# Mutations in a minibinder against HypA

The target was the hydrogenase maturation factor HypA from a Chthoniobacterales bacterium.

Target sequence: MHEFSIASGLIEKLLDFAEKNPDKKLVEVRVAIGEFTQIEEEQLRFCYESIISEMPIAGSTLTIEAVLGKVACPHCSYSGPPKYWEGVISGTPIATLECPRCGKAARASEGEECAIRSVRYTQPNEITELTR

Starting minibinder sequence: GSRLKVYAYLDKENGILYVAYINKKGRPYLAVFEEGKRRRFPLKEGEFKEVIEKLKSLKTKKEKIEFLKKLVEEKENQ

The predicted pose of the binder on its target:
């Protein structure tokens, strides 16, 4: 993964925003990251901060909103948290699209998010033109 | 007054982010980011404007990326 690729895509969009809005200083970007994406938050933040440190948007904060997984089973009508498997090596729980009630494939109803939810910016202070 | 000037294009297939920008001190650069590697090339006086005008004249993102890739190759060979 792909945290580098995700960060690069976010940055491409944010730099396009910055180019189109040169009067605004980006302060914060809020992104939703779903549990089923398997994106590691600390790695994503590291990639983001590392890349932007040399750019005009340096100093902006990446705020990550974790979205817990939720499944809906078309077979038994279960709706709720997913089944988790323990990571064999890491021990970190892995959210799956398996229905915890009937064991069949379920649909993600939440937890696949990977998108900007909002941006926060400030406009530069007004610069009064002095004609002399 | 002074405007933030930055242009970025992601070559998604190869995982390479190209960025042409003017830094906080007003100096223009072409930066190239890929996993585990970054390169930065200063641009000469007037070159930033020429690069941006070329990018704006190209119709597709694929064409813009190909132009930037060639420009990086030229910078590396000089």
């Amino acid at each position: 993964m792909h945290e580098f690729s995700i960060a690069s895509g976010l940055i491409e969009k944010l730099l396009d925003f910055a180019e189109k809005n040169p009067d605004k200083k980006l302060v914060e970007v809020r992104v939703a990251i779903g549990e089923f994406t398997q994106i590691e938050e600390e790695q994503l933040r590291f990639c983001y901060e590392s890349i932007i440190s040399e750019m005009p948007i340096a100093g902006s904060t990446l705020t990550i909103e974790a979205v817990l997984g939720k499944v809906a089973c078309p077979h038994c009508s279960y709706s709720g948290p997913p089944k988790y498997w323990e990571g064999v090596i890491s021990g970190t729980p892995i959210a799956t699209l398996e229905c915890p009630r009937c064991g069949k494939a379920a649909r993600a109803s939440e937890g696949e998010e990977c998108a900007i939810r909002s941006v926060r910016y400030t406009q530069p202070n007004e610069i009064t033109e002095l004609t002399r | 007054g002074s405007r933030l000037k930055v242009y970025a294009y992601l070559d998604k297939e190869n995982g390479i982010l190209y960025v042409a920008y003017i830094n906080k001190k007003g100096r223009p650069y072409l930066a190239v980011f890929e996993e585990g590697k970054r390169r930065r090339f200063p641009l000469k006086e007037g070159e930033f404007k020429e690069v941006i005008e070329k990018l704006k004249s190209l119709k597709t993102k694929k064409e813009k990326i190909e132009f930037l890739k060639k420009l990086v190759e030229e910078k590396e060979n000089q």

All structures and changes in binding were computed rather than measured, by a model that assessed predicted interfaces.

(1) The first mutant put lysine in place of binder Leu4, methionine in place of Val19 and methionine in place of Glu35. Leu4, in a loop, had rested on target Pro56; Val19, in the second strand, on target Leu15 and Met55; and Glu35, in another loop, on target Phe4. The combination was predicted to impair binding, so the starting sequence remained the working design. The mutant could not be placed reliably on the target, and no single mutation could be blamed.

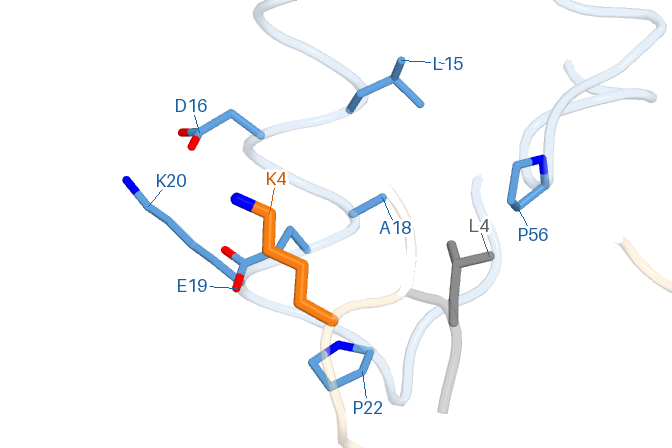
Lysine in place of binder Leu4, overlaid on the earlier pose near target Glu19 and Pro56, with the old side chain gray, the new one orange and target residues blue. Throughout, dashed lines are the polar contacts of just the one model drawn; only those that persist from model to model count as bonds in the text.

(2) Valine went in place of binder Glu34, in the third strand, and histidine in place of Arg40, in the fourth. The old residues had only grazed target Phe4 and Glu54, respectively. This mutant came out behind in the prediction and was dropped. It had no dependable docked arrangement. Losing a positive charge near target Glu54 may have mattered, though such marginal contacts explained little.

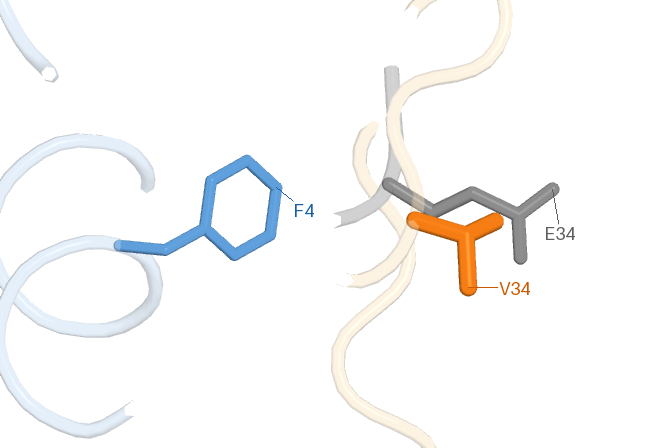
Valine in place of binder Glu34, beside target Phe4.

(3) The binder's first strand received glutamate in place of Lys5 and phenylalanine in place of Leu10. Lys5 had made no consistent contact, while Leu10 lay against target Ser8 and Glu12 and hydrogen-bonded to that glutamate through its backbone. The pair was predicted to improve binding greatly, and this became the working design. Phe10 kept those interactions and also reached target Ser5 and Gly9, whereas binder Glu5 found no partner. Small serine and glycine residues leave room on a helix for a flat ring, so phenylalanine was the likelier contributor, although it was not tested alone.

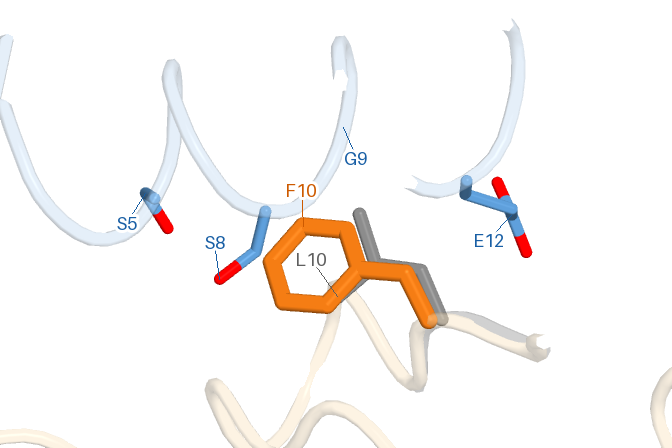
Phenylalanine in place of binder Leu10, with target Ser5, Ser8, Gly9 and Glu12.

(4) Next came histidine in place of binder Phe10, which covered that helical patch, and phenylalanine in place of Tyr21, a second-strand residue just brushing target Glu54. The mutations were predicted to be tolerated, with essentially no change, and the working design stood. His10 covered the same residues and added a hydrogen bond to the backbone of target Gly9, while Phe21 stayed peripheral. Binder Leu17 also gained contact with target Ile11, and binder Val19 with target Leu15. The patch seemed to accept a polar ring about as readily as a nonpolar one.

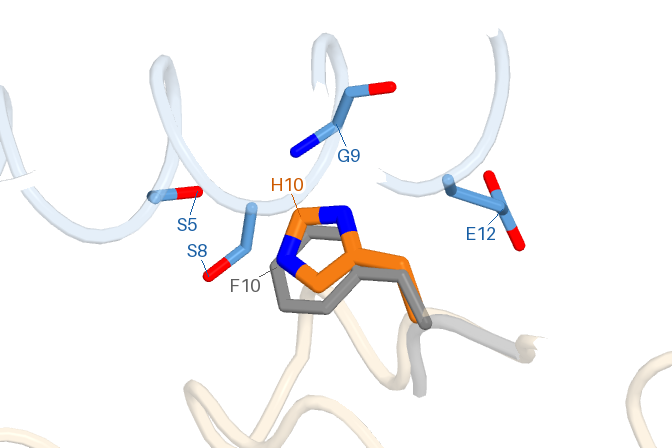
Histidine in place of binder Phe10, with target Ser5, Ser8, Gly9 and Glu12.

(5) This mutant had glutamate in place of binder Leu17 and arginine in place of Lys61. Leu17, in the second strand, had leaned on target Ser8, and Lys61, in the second helix, had formed a salt bridge with target Glu12. The result was predicted to be severely damaging and was discarded. No credible complex emerged. A carboxylate near the hydrophobic target residues Ile11 and Ile51 would probably be costly to bury, though arginine might also have disturbed the salt bridge.

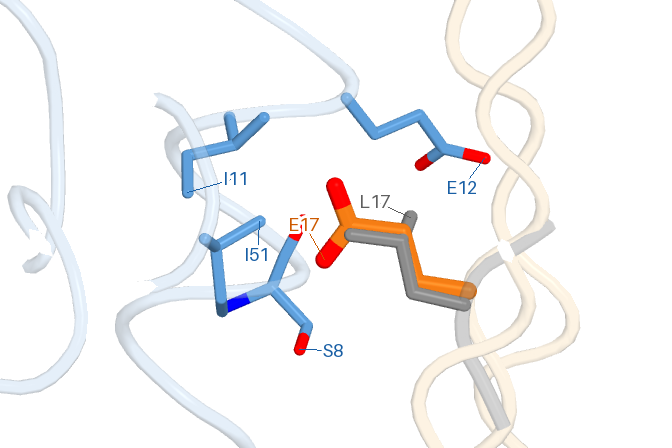
Glutamate in place of binder Leu17, overlaid on the earlier pose with target Ser8, Ile11, Glu12 and Ile51.

(6) Lysine was tried alone in place of binder Arg38, a fourth-strand residue that hydrogen-bonded to both the side chain and backbone of target Ser50. The mutant came out ahead in the prediction and became the working design. Lys38 gave up those bonds and merely skimmed target Ser53, so the contacts did not account for the gain.

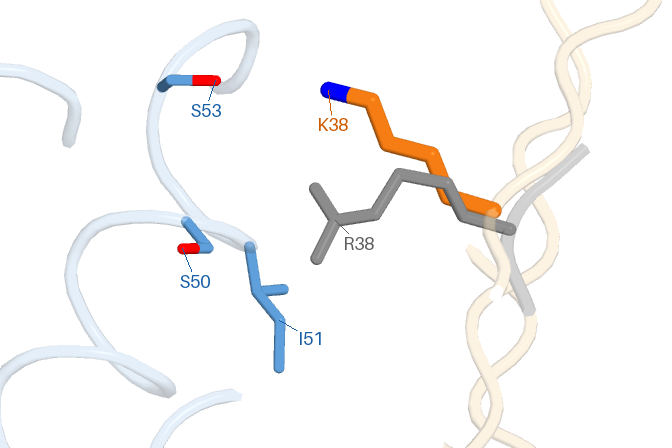
Lysine in place of binder Arg38, near target Ser50, Ile51 and Ser53.

(7) Aspartate went in place of binder Leu4, which in the working design nestled among target Ala18, Glu19, Pro22 and Pro56. It was predicted to impair binding, and leucine stayed. Asp4 held no lasting contact with the target. A short, charged side chain probably suited this partly nonpolar spot poorly, especially with the negative charge of target Glu19 nearby.

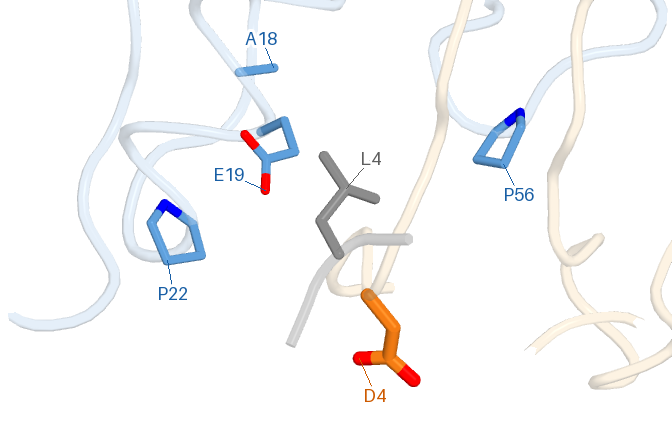
Aspartate in place of binder Leu4, with target Ala18, Glu19, Pro22 and Pro56.

(8) Valine in place of binder Glu34 was now paired with methionine in place of Arg40. Glu34 still only grazed target Phe4, but Arg40 by this stage formed a salt bridge with target Glu54. In the prediction the mutant came out far behind, and it was set aside. Val34 remained marginal, Met40 had no stable partner, and binder Glu35 lost its hydrogen bond to the backbone of target Met1. The missing salt bridge was a plausible cause, but both mutants that removed Arg40 also carried Val34, so the effects could not be separated.

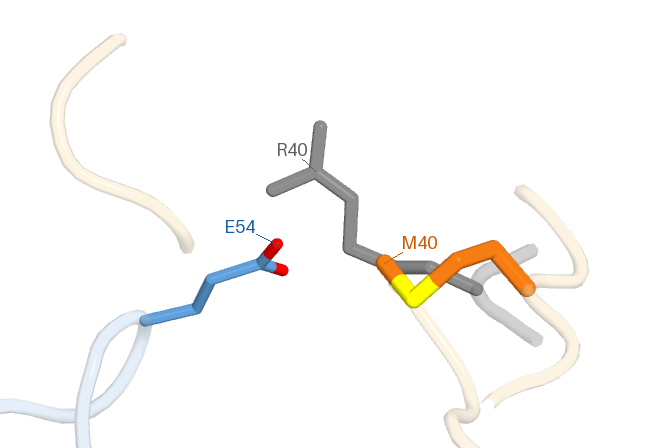
Methionine in place of binder Arg40, near target Glu54.

(9) A single mutation put threonine in place of binder Leu17, the residue resting on target Ser8. It was predicted to impair binding severely and was not kept. The binder no longer settled into a trustworthy position. Threonine is shorter and more polar than leucine, and together with the earlier glutamate mutant this suggested that the site needed a sizeable hydrophobic side chain.

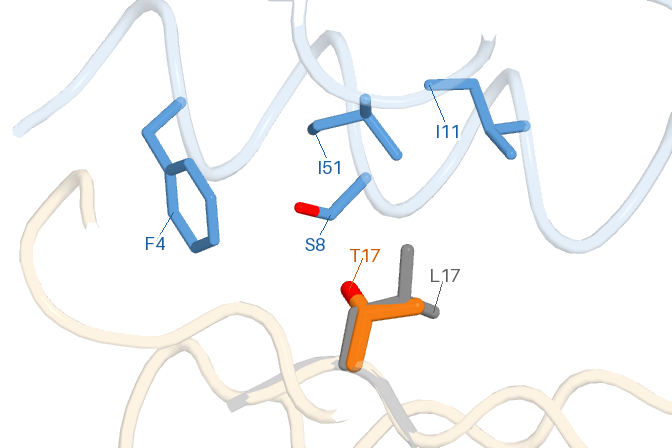
Threonine in place of binder Leu17, overlaid on the earlier pose with target Phe4, Ser8, Ile11 and Ile51.

(10) Serine in place of binder Phe10 came with methionine in place of Glu35. Phe10 had covered target Ser5, Ser8, Gly9 and Glu12, while Glu35 had touched target Met1 and hydrogen-bonded to its backbone. The pair was predicted to be highly damaging, leaving the working design as it was. There was no reliable complex to inspect. Serine could hardly cover the surface that the ring had, which seemed the likeliest explanation, although Met35 may have contributed.

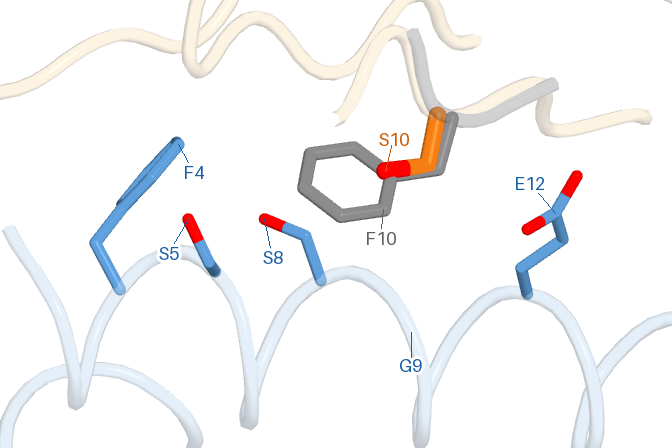
Serine in place of binder Phe10, with target Phe4, Ser5, Ser8, Gly9 and Glu12.

(11) The next mutant carried glutamate in place of binder Gly15 and proline in place of Glu35. Gly15, in the second strand, had scarcely reached target Phe4, and Glu35 had its contact and hydrogen bond with target Met1. These mutations were predicted to be advantageous, and both entered the working design. Glu15 lay against target Phe4 and hydrogen-bonded to target Ser5 and the backbone of Met1, while Pro35 sat against Met1 and Phe4. Together they appeared to enclose the target's amino terminus more fully, with glutamate supplying hydrogen bonds and proline a rigid nonpolar surface.

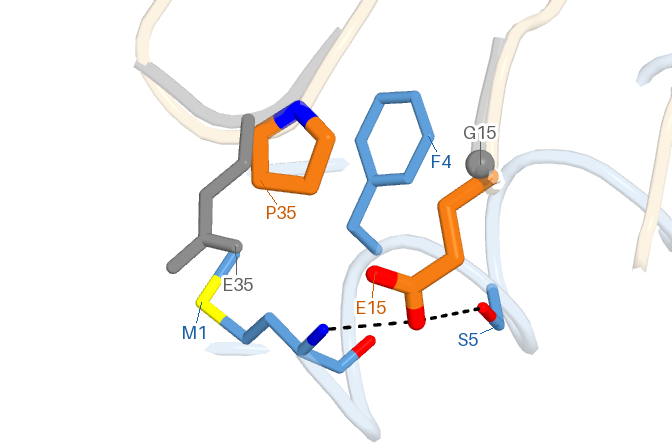
Proline in place of binder Glu35 and glutamate in place of Gly15, with target Met1, Phe4 and Ser5.

(12) Tyrosine went in place of binder Ile16, phenylalanine in place of Glu34 and isoleucine in place of Lys38. All were strand residues at the rim of the interface, the first two brushing target Phe4 and the last target Glu54. The mutant came out behind in the prediction and was dropped. Phe34 still only skirted Phe4, and neither Tyr16 nor Ile38 engaged the target. Bulky or hydrophobic side chains apparently found nothing to cover here, though the source of the penalty was unclear.

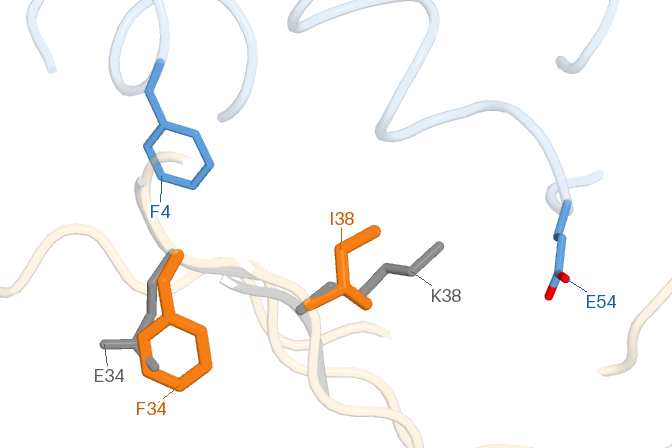
Phenylalanine in place of binder Glu34 and isoleucine in place of Lys38, with target Phe4 and Glu54.

(13) In the binder's first strand, glutamate was put in place of Ala8, which touched target Leu15, and methionine in place of Phe10, which spanned the target helix from Ser5 to Glu12. Binding was predicted to be greatly impaired, and neither mutation was retained. The mutant's position on the target was uncertain. Either a charge beside nonpolar Leu15 or the exchange of a flat ring for a flexible chain could have been responsible.

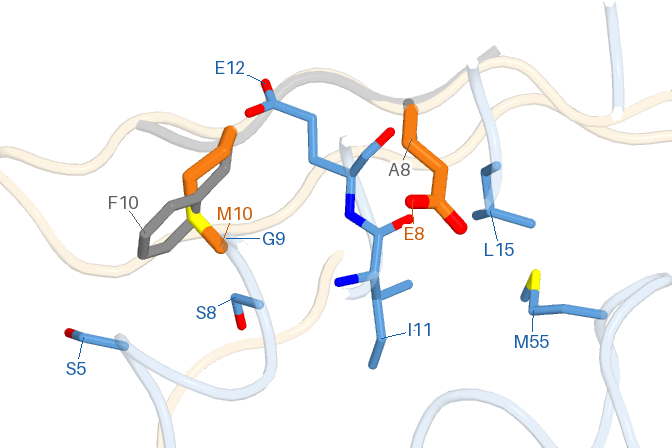
Methionine in place of binder Phe10 and glutamate in place of Ala8, overlaid on the earlier pose near target Ser8, Gly9, Glu12 and Leu15.

(14) This mutant combined asparagine in place of binder Leu4, alanine in place of Val6 and arginine in place of Ile22. Leu4 had touched target Ala18, Glu19, Pro22 and Pro56; Val6, in the first strand, had met target Leu15 and Pro56; and Ile22, in the second, had no regular partner. The set was predicted to improve binding and became the working design. Asn4 kept Pro56 and hydrogen-bonded to the backbone of target Glu54, and Ala6 added target Met55 to the valine's contacts. Arg22 grazed Glu54, and binder Asn23 came to rest against it. Meanwhile binder Ala8, Phe10 and Tyr21 lost touch with target Leu15, Gly9 and Met55, respectively. The smaller alanine and the neutral, hydrogen-bonding asparagine may have let the sheet settle toward the target's Glu54 to Pro56 loop, but no mutation was isolated.

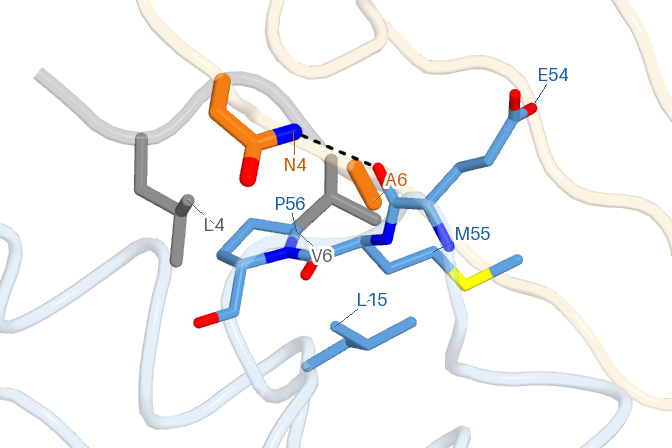
Asparagine in place of binder Leu4 and alanine in place of Val6, with the old binder overlaid on the new pose near target Leu15, Glu54, Met55 and Pro56.

(15) Tyrosine was tested in place of binder Phe33, a third-strand residue lodged against target Phe4, Ile51 and Met55. The mutant came out level in the prediction, so phenylalanine was kept. Tyr33 touched the same residues, suggesting that the ring did the work in this hydrophobic cluster and the hydroxyl added little.

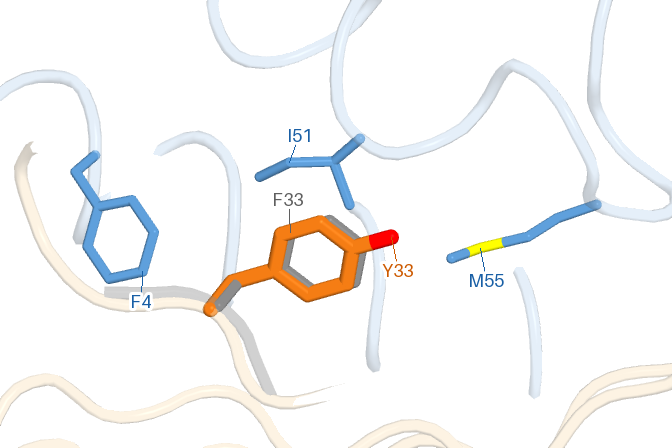
Tyrosine in place of binder Phe33, with target Phe4, Ile51 and Met55.

(16) Phenylalanine went in place of binder Tyr7, which lay against target Glu19 from the first strand. The mutation was predicted to be tolerated, without appreciable gain, and was not adopted. Phe7 preserved the contact, so the tyrosine hydroxyl seemed dispensable.

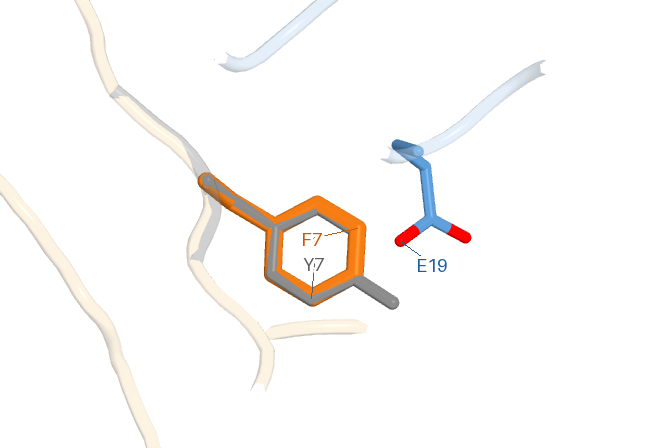
Phenylalanine in place of binder Tyr7, beside target Glu19.

(17) Glutamate was then put in place of binder Tyr7, the same ring resting on target Glu19. This was predicted to be damaging, and tyrosine remained. Glu7 brought its negative charge close to that of Glu19. Binder Asn4 also lost its hydrogen bond to target Glu54, and binder Ala6 its contact with target Met55. Repulsion, along with the loss of the ring, probably unsettled this end of the sheet.

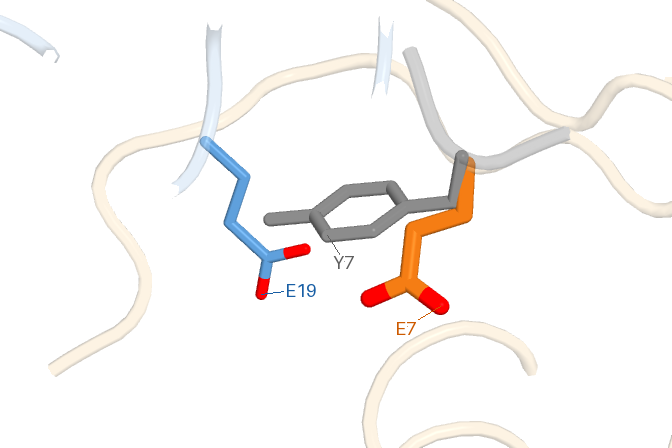
Glutamate in place of binder Tyr7, beside target Glu19.

The best design overall was mutant 14, which had a confidently modelled interface and came out far ahead of the start in the prediction. Its accumulated mutations were Asn4, Glu5, Ala6, Phe10, Glu15, Arg22, Pro35 and Lys38.

Final sequence: GSRNEAYAYFDKENEILYVAYRNKKGRPYLAVFEPGKKRRFPLKEGEFKEVIEKLKSLKTKKEKIEFLKKLVEEKENQ

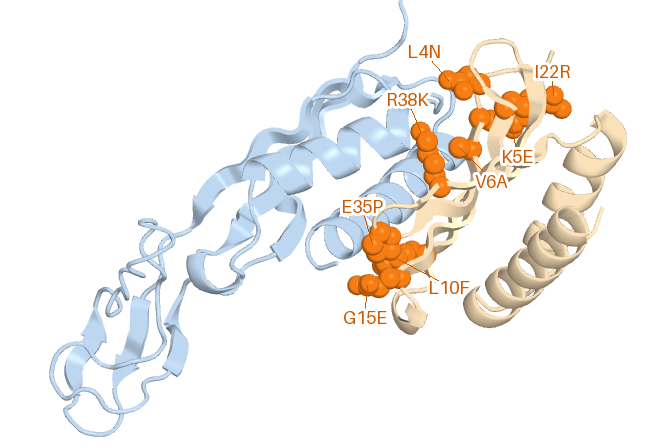
The whole final complex, with the target pale blue, the binder pale orange and side chains that differ from the start as orange spheres.

Against this target, the predictions favored a flat ring at binder position 10, phenylalanine or apparently histidine, over target Ser5 and Ser8, with a backbone hydrogen bond to target Glu12. They also favored leucine at position 17, against target Ser8 and Ile51, and accepted either phenylalanine or tyrosine at position 33, against target Phe4, Ile51 and Met55, and at position 7, against target Glu19.

Around that core, the preferred binder held the target's amino terminus with Glu15 and Pro35, and met the target's Glu54 to Pro56 loop with Asn4, a small Ala6, Val19, Tyr21 and Asn23. It retained salt bridges from binder Arg40 to target Glu54 and from binder Lys61 to target Glu12, although neither was tested alone. The predictions disfavored acidic residues at binder positions 4 and 7, near target Glu19, and polar ones at position 17. Less certainly, since other mutations came with them, they disfavored a charge at position 8 and the loss of the ring at position 10.